Nanobody substitutions against a flavodoxin domain-containing protein

The target is a flavodoxin domain-containing protein from Thermoplasmata.

Target sequence: MGRTAVIYATGMTKNTKKVAEYIARQIGADIFNLKEITMINTTEYDTIVFGTGIHAGKPYKQLVEYIEKNKDSLVQKRLFLFIECMYNGEKGDAQRDAVAEQLGIQKAVYFNKKADEMNEAGFPKAVDDFIAEL

Starting nanobody, numbered sequentially rather than by an antibody scheme: EVQLLESGGGLVQPGGSLRLSCAASGRTISDLGLAWFRQAPGKERELVSEITDDGSTEYADSVKGRFTISRDNSKNTLYLQMNSLKPEDTAVYYCNAFPPFDIGGPDYWGQGTLVTVSS

Predicted structure:
């Protein structure tokens, strides 16, 4: 049982930040915002949870660049991805799959803030399902 | 191939309103995501608002409640209604169209329209 880090990029709405903070609190993870820091020593973490929103159909550039620059250090870690997007259903699945393929992360989920079912903390219930699998 | 042409920019006093249009040609845009970006002098281009092919909308916090994005697929046109304008809204506004599910696919940009909010 190694340590977990949440590493995320957020946009102008801060929705991804709110979800990242919630996840980190629930699992006791350290949290890093790529708008504030780009040099993160991941030696002590065996699990990384990445998070990004979508803007104009693309994940945030800061996250794409971080993963590319650090891919050797990520090779033996458990990698997870959450995506804040505007779609549900088949279109949400398609957008998740496209982003996961670009980033090379197999365990990916998406959340839509306009989802039908919310937990008591005000996040989509799918966030709790994601947390349970970490 | 999609060509995008913005119009409706201009000089307006604080508190005023403008309606931007973005006419698309070359193909229909009904299956594309559409967005407005803006770039103020000395700043990086930023997302202002976007609208999905099925009509869902999102806004930057700085414009929420003041700006309304809409699309009219029958006219192949994107709109931005800007109300309660402030000096900090001064920027070149760009129309953007993109394939929502093909990250490697082409996206399209207009040349921009200037909005100046000044006394």
């Amino acid at each position: 049982m190694g340590r977990t880090a949440v590493i995320y990029a957020t946009g102008m709405t801060k929705n991804t930040k709110k979800v990242a903070e919630y996840i980190a609190r629930q699992i006791g993870a350290d949290i890093f915002n790529l708008k504030e820091i780009t040099m993160i020593n991941t030696t002590e973490y065996d699990t990384i949870v990445f998070g990004t929103g979508i803007h104009a159909g693309k994940p945030y550039k800061q996250l794409v660049e971080y993963i590319e620059k650090n891919k050797d250090s990520l090779v033996q870690k458990r990698l997870f991805l959450f995506i804040e997007c505007m779609y549900n259903g088949e279109k949400g699945d398609a957008q998740r799959d496209a982003v996961a393929e670009q980033l090379g992360i197999q365990k990916a989920v998406y959340f839509n803030k306009k989802a039908d079912e919310m937990n008591e903390a005000g996040f989509p219930k799918a966030v709790d399902d994601f947390i349970a699998e970490l | 191939e999609v060509q995008l042409l913005e119009s409706g920019g201009g000089l307006v006093q604080p508190g005023g309103s403008l309606r931007l249009s973005c006419a698309a040609s070359g193909r229909t845009i009904s299956d594309l995501g559409l967005a407005w970006f803006r770039q103020a002098p000395g700043k990086e281009r930023e997302l202002v608002s976007e609208i999905t092919d099925d009509g869902s909308t999102e806004y930057a916090d700085s414009v929420k409640g003041r700006f309304t994005i809409s699309r009219d697929n029958s006219k192949n046109t994107l709109y931005l209604q800007m109300n309660s304008l402030k000096p900090e809204d001064t920027a070149v506004y760009y129309c953007n169209a993109f394939p929502p599910f093909d990250i490697g696919g082409p996206d399209y940009w207009g040349q921009g329209t200037l909005v100046t909010v000044s006394s």

Every binding outcome here is computed from a predicted structure; nothing is measured.

Trial 1 makes T52D and D107E. The binder's Thr52, in CDR2, rests against target Met86 and Tyr87, while Asp107, in CDR3, forms a salt bridge with target Lys58. Which is predicted to bind more tightly, the variant or its parent, the best design so far?

Result: The parent, by far. The variant cannot be placed reliably. A charge beside Met86 and Tyr87 may be costly, but neither substitution is tested alone.

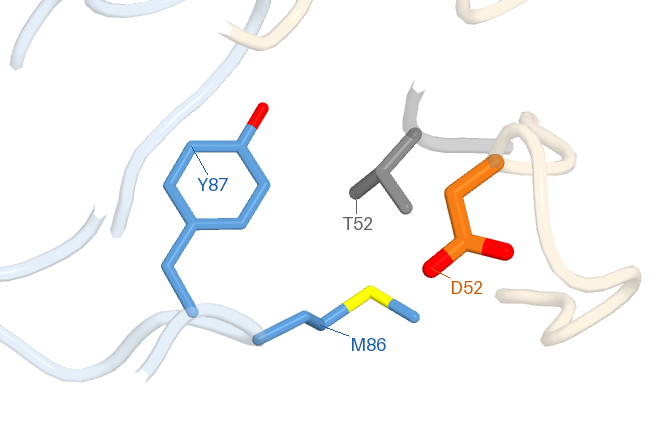
T52D beside target Met86 and Tyr87, with the old side chain gray, the new one orange and target residues blue. Throughout, dashed lines are the polar contacts of just the one model drawn; the text goes by what most predictions agree on, which may be fewer bonds.

Trial 2 makes E50K and F101Y. In CDR2, Glu50 hydrogen-bonds to the target's Ala56 backbone and touches Met86. In CDR3, Phe101 lies against target Tyr87, Lys91, Ala94 and Gln95. Would the pair be expected to raise or lower binding?

Result: Lower it sharply, most likely. No dependable complex emerges, so the contacts cannot separate the charge reversal from the added hydroxyl.

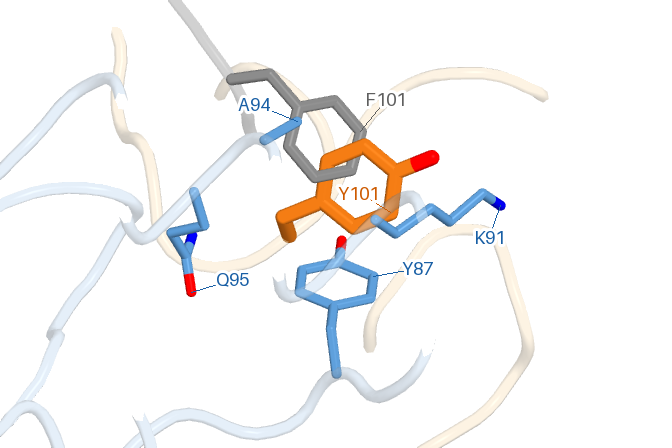
F101Y, overlaid on the parent's pose, with target Tyr87, Lys91, Ala94 and Gln95.

Trial 3 makes I103G in CDR3, where Ile103 leans on Ala98, Val99 and Gln102 of a target helix. True or false: predicted binding weakens.

Result: True. Gly103 loses the helix contacts and only grazes target Gly57 and Lys58. This patch probably needs a nonpolar side chain to cover it.

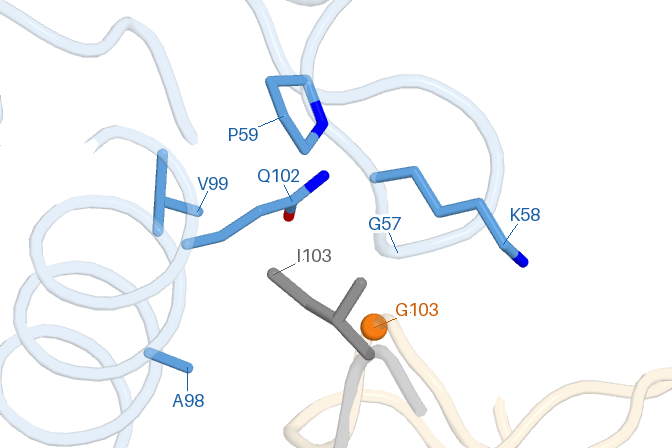
I103G with target Gly57, Lys58, Ala98, Val99 and Gln102.

Trial 4 makes T52V and F98T. Binder Thr52 touches target Met86 and Tyr87, and CDR3's Phe98 covers target Ala56 and Gly57. Does the pair reduce predicted affinity?

Result: Yes, greatly, and the binding mode becomes uncertain. Threonine may be too small to replace the ring, though losing the hydroxyl of Thr52 could also matter.

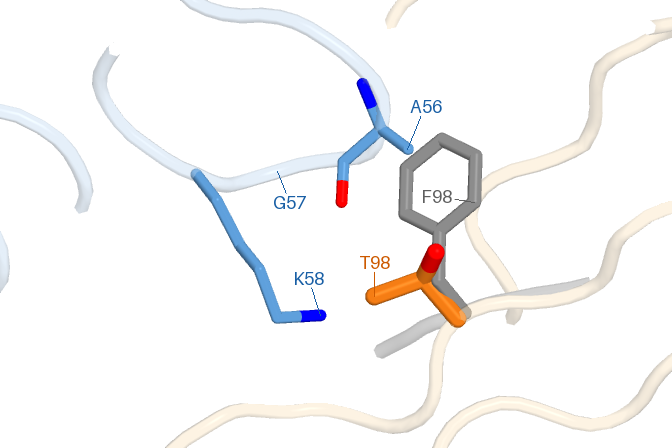
F98T, overlaid on the parent's pose, with target Ala56, Gly57 and Lys58.

Trial 5 makes D54N and T57N in CDR2. Asp54 only brushes target Tyr87 and Lys91, while Thr57 hydrogen-bonds through its backbone to target Lys114. Should we expect a gain, a loss or no real change in binding?

Result: A large loss, with no trustworthy placement to explain it. Removing a negative charge near target Lys91 is one possible cause.

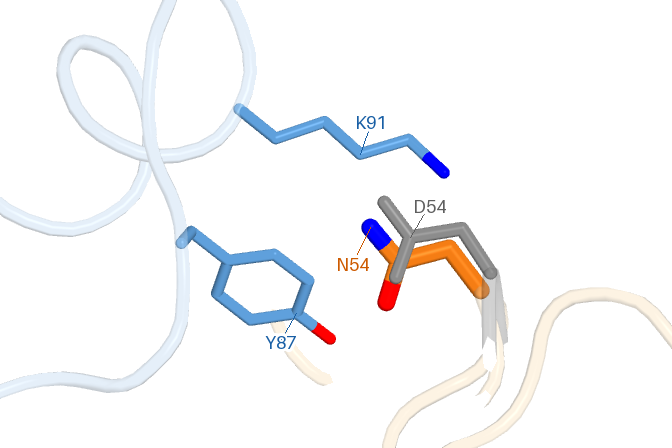
D54N near target Tyr87 and Lys91.

Trial 6 makes D107Y, replacing the binder aspartate that pairs with target Lys58. Is the predicted effect on affinity enhancing, neutral or detrimental?

Result: Enhancing. Tyr107 lies against target Ala56 and Lys58 and hydrogen-bonds to the backbone of His55 and Ala56. Covering this loop apparently outweighs the salt bridge. The variant becomes the parent.

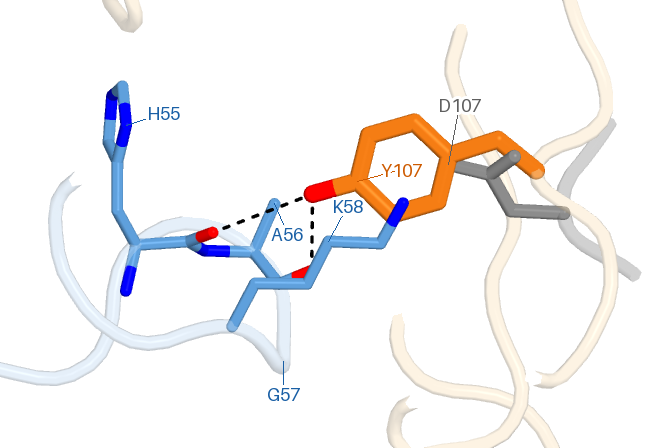
D107Y with target His55, Ala56, Gly57 and Lys58.

Trial 7 makes I103P and Y107D. Binder Ile103 now touches target Ala98 and Gln102, and Tyr107 holds the target's His55 loop. Which is predicted to bind more tightly, variant or parent?

Result: The variant, which becomes the parent. Pro103 contacts target Lys58, Ala98, Val99 and Gln102, and Asp107 regains its salt bridge. Only I103P now differs from the start, so proline earns the credit, perhaps by stiffening CDR3 while still covering the helix.

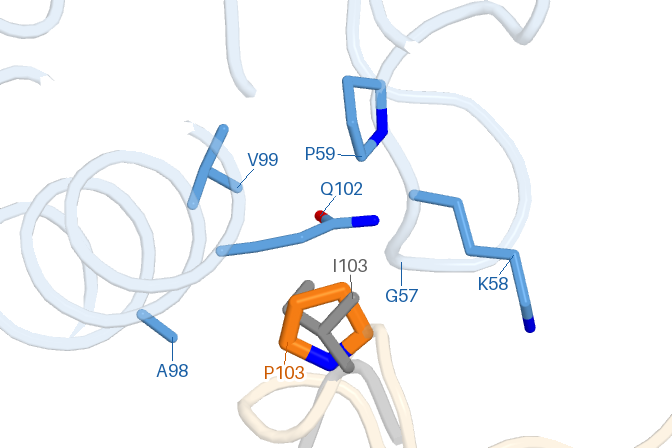
I103P with target Lys58, Ala98, Val99 and Gln102.

Trial 8 makes F101P, replacing the binder ring that spans target Tyr87, Lys91, Ala94 and Gln95. Would this be expected to raise or lower binding?

Result: Lower it greatly, most likely. Pro101 keeps target Ala94 and Gln95 but misses Tyr87 and Lys91, and binder Pro100 loses its backbone hydrogen bond to Gln95. Proline seems too short here and may distort the loop.

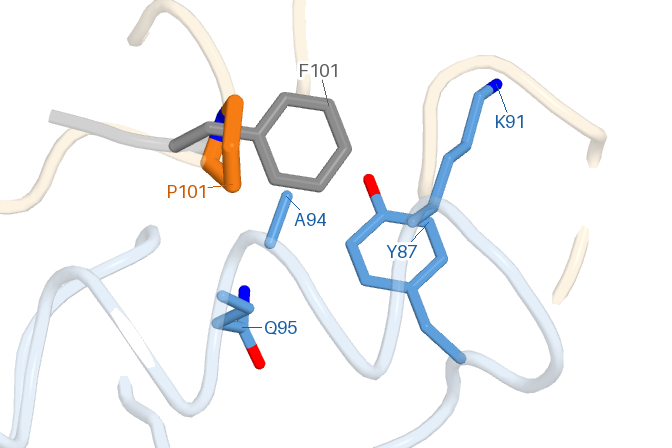
F101P with target Tyr87, Lys91, Ala94 and Gln95.

Trial 9 makes E50F and F101K. Binder Glu50 bonds to the target's Ala56 backbone, and Phe101 sits against target Tyr87 and the adjoining helix. True or false: predicted binding weakens.

Result: True, severely, and no convincing pose remains. Phenylalanine cannot supply glutamate's hydrogen bond, and lysine brings positive charge toward target Lys91; either could be responsible.

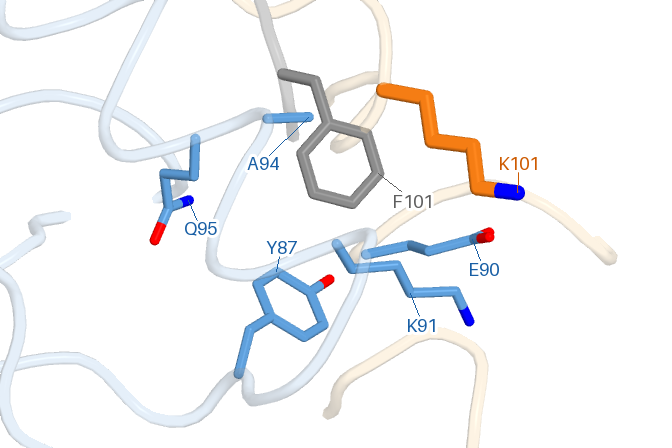
F101K with target Tyr87, Glu90, Lys91, Ala94 and Gln95.

Trial 10 makes S56V and F98Q. CDR2's Ser56 scarcely reaches target Met86, while Phe98 covers target Ala56 and Gly57. Does the pair reduce predicted affinity?

Result: Yes, steeply. Yet Val56 now rests on target Met86, and Gln98 keeps the ring's partners and adds a hydrogen bond to the Ala56 backbone. Binder Asp107 loses its salt bridge, but the contacts do not readily explain so large a drop.

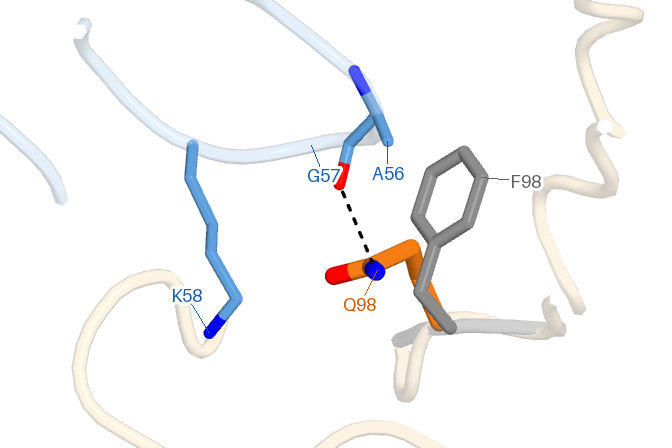
F98Q beside target Ala56, Gly57 and Lys58.

Trial 11 makes Y59H and D107W. CDR2's Tyr59 skims target Met12 and Thr13, and Asp107 pairs with target Lys58. Should we expect a gain, a loss or no real change in binding?

Result: A gain, and both substitutions pass into the parent. Trp107 covers target His55, Ala56 and Lys58 and hydrogen-bonds to the Ala56 backbone. The backbones of binder Pro103 and Gly105 now bond to Lys58. His59 stays peripheral, so tryptophan is the likelier cause, though it is not isolated.

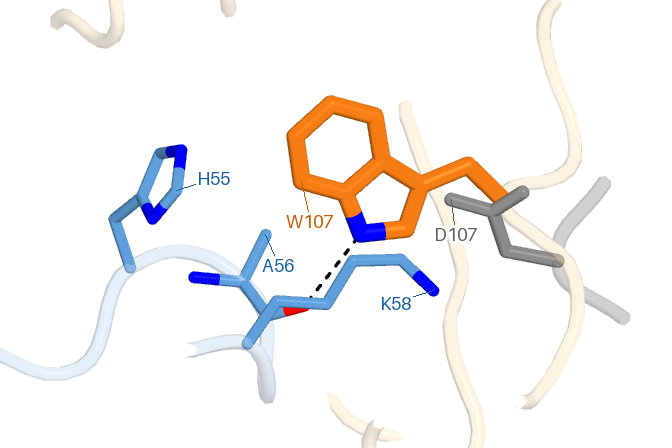
D107W with target His55, Ala56 and Lys58.

Trial 12 makes H59N and F98Y. Binder His59 grazes target Met12 and Thr13, and Phe98 lies over target Ala56 and Gly57. Is the predicted effect enhancing, neutral or detrimental?

Result: About neutral, so the parent stays. Asn59 remains marginal and Tyr98 keeps the same partners, suggesting that either aromatic ring serves.

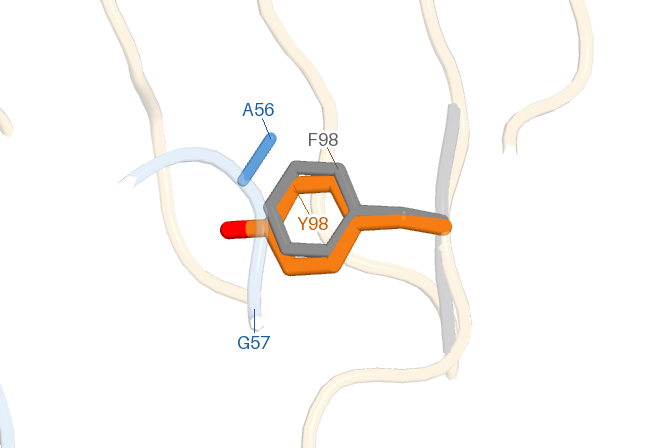
F98Y beside target Ala56 and Gly57.

Trial 13 makes P100Y and W107Y in CDR3. Pro100 touches target Tyr87 and bonds through its backbone to Gln95, while Trp107 covers the target's His55 loop. Which is predicted to bind more tightly, variant or parent?

Result: The parent, by a wide margin. Tyr100 contacts target Tyr87 and Lys91 but lacks the Gln95 bond, and CDR2 loses links to target Lys91 and Lys114. Tyr107 repeats its contacts from trial 6, which makes P100Y the stronger suspect, although unproven.

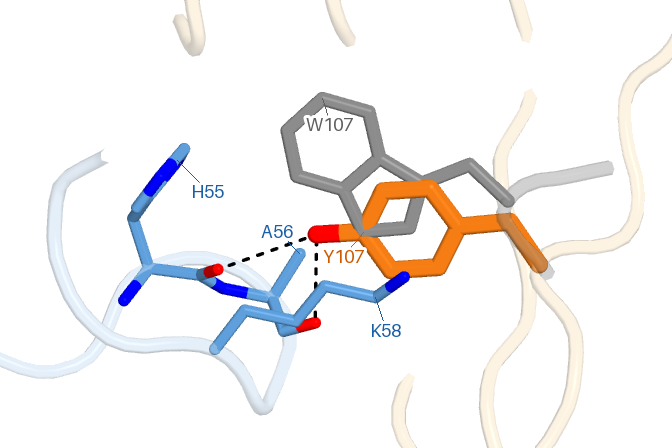
W107Y with target His55, Ala56 and Lys58.

Trial 14 makes F98Y and G104A in CDR3. Phe98 covers target Ala56 and Gly57, and Gly104 hardly meets target Lys58. Would the pair be expected to raise or lower binding?

Result: Neither, most likely, and the parent stays. Both new residues keep the old contacts, so the added hydroxyl and methyl appear tolerated.

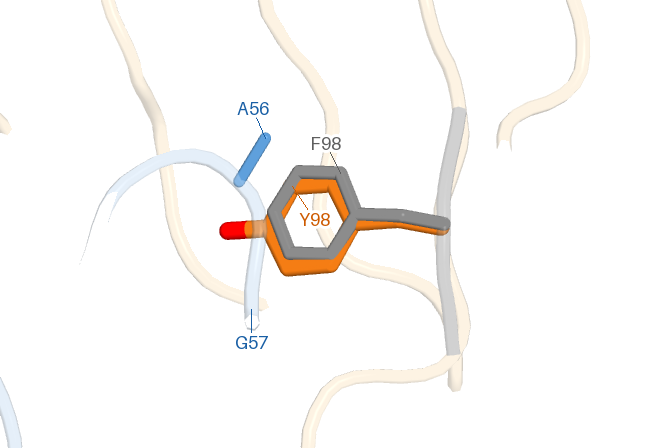
F98Y with target Ala56 and Gly57.

Trial 15 makes F101L and W107Q. Binder Phe101 spans target Tyr87, Lys91, Ala94 and Gln95, while Trp107 covers target His55, Ala56 and Lys58. True or false: predicted binding weakens.

Result: True. Leu101 retains only target Tyr87 and Gln95. Gln107 still bonds to the target's Ala56 backbone and touches Lys58, but no longer covers His55. Reduced packing at either site could account for the decline.

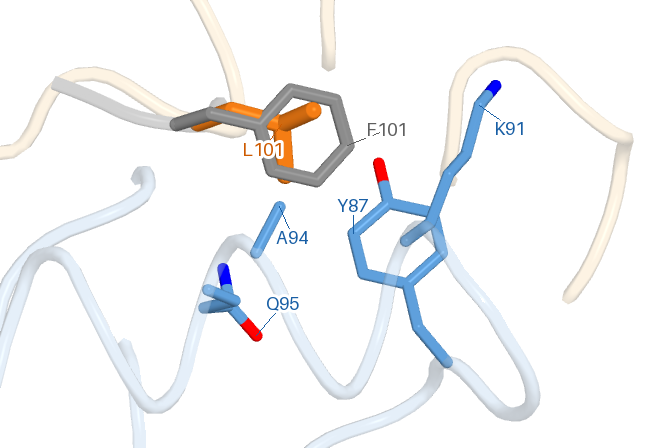
F101L with target Tyr87, Lys91, Ala94 and Gln95.

Trial 16 makes D53N and P103F. CDR2's Asp53 hydrogen-bonds to target Tyr87 and forms a salt bridge with Lys91. Binder Pro103 sits against the target helix and bonds through its backbone to Lys58. Does the pair reduce predicted affinity?

Result: Yes, greatly, leaving no reliable pose. Asparagine cannot form the salt bridge, and phenylalanine may be too bulky, but their effects cannot be separated.

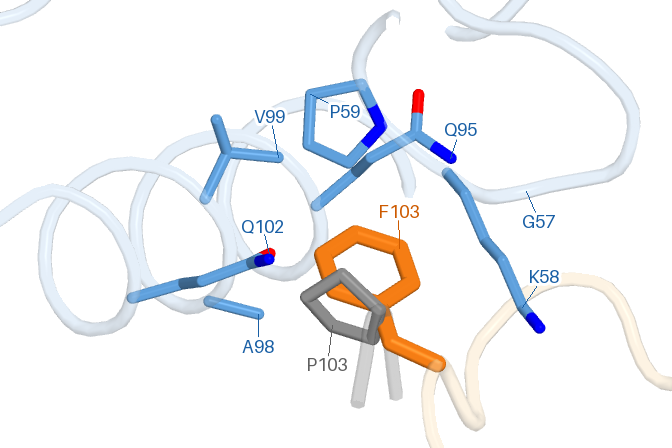
P103F with target Lys58, Gln95, Ala98, Val99 and Gln102.

The best design comes from trial 11. It carries Y59H, I103P and D107W and is predicted to bind far better than the start.

Final sequence: EVQLLESGGGLVQPGGSLRLSCAASGRTISDLGLAWFRQAPGKERELVSEITDDGSTEHADSVKGRFTISRDNSKNTLYLQMNSLKPEDTAVYYCNAFPPFDPGGPWYWGQGTLVTVSS

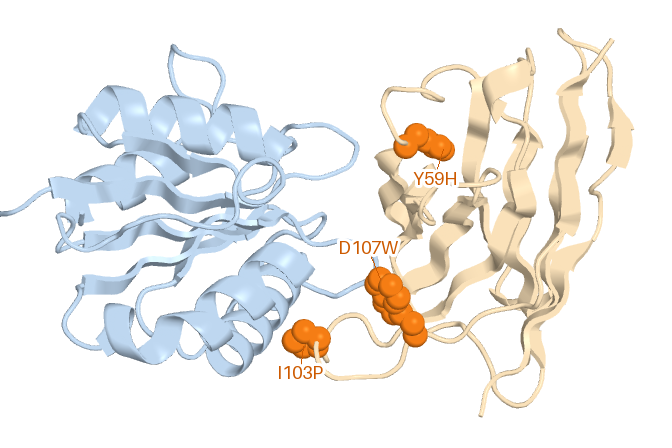
The final complex, with the target pale blue, the binder pale orange and side chains that differ from the start as orange spheres.

The predictions favor a CDR3 that covers both the target's His55 loop and the nearby helix. That means phenylalanine or tyrosine at binder position 98, phenylalanine at 101, compact proline at 103, and at 107 a large aromatic able to hydrogen-bond to the target backbone. They also favor keeping Pro100 and, in CDR2, Glu50 for its hydrogen bond, Thr52 for packing, Thr57 beside target Lys114, and acidic Asp53 and Asp54 facing target Lys91, though these are only ever changed in paired substitutions. Binder positions 59 and 104 appear more forgiving. The changes to avoid are glycine at 103, loss of the aromatic ring at 98 or 101 and, less certainly, a bulky residue at 100 or 103 or removal of CDR2's negative charges.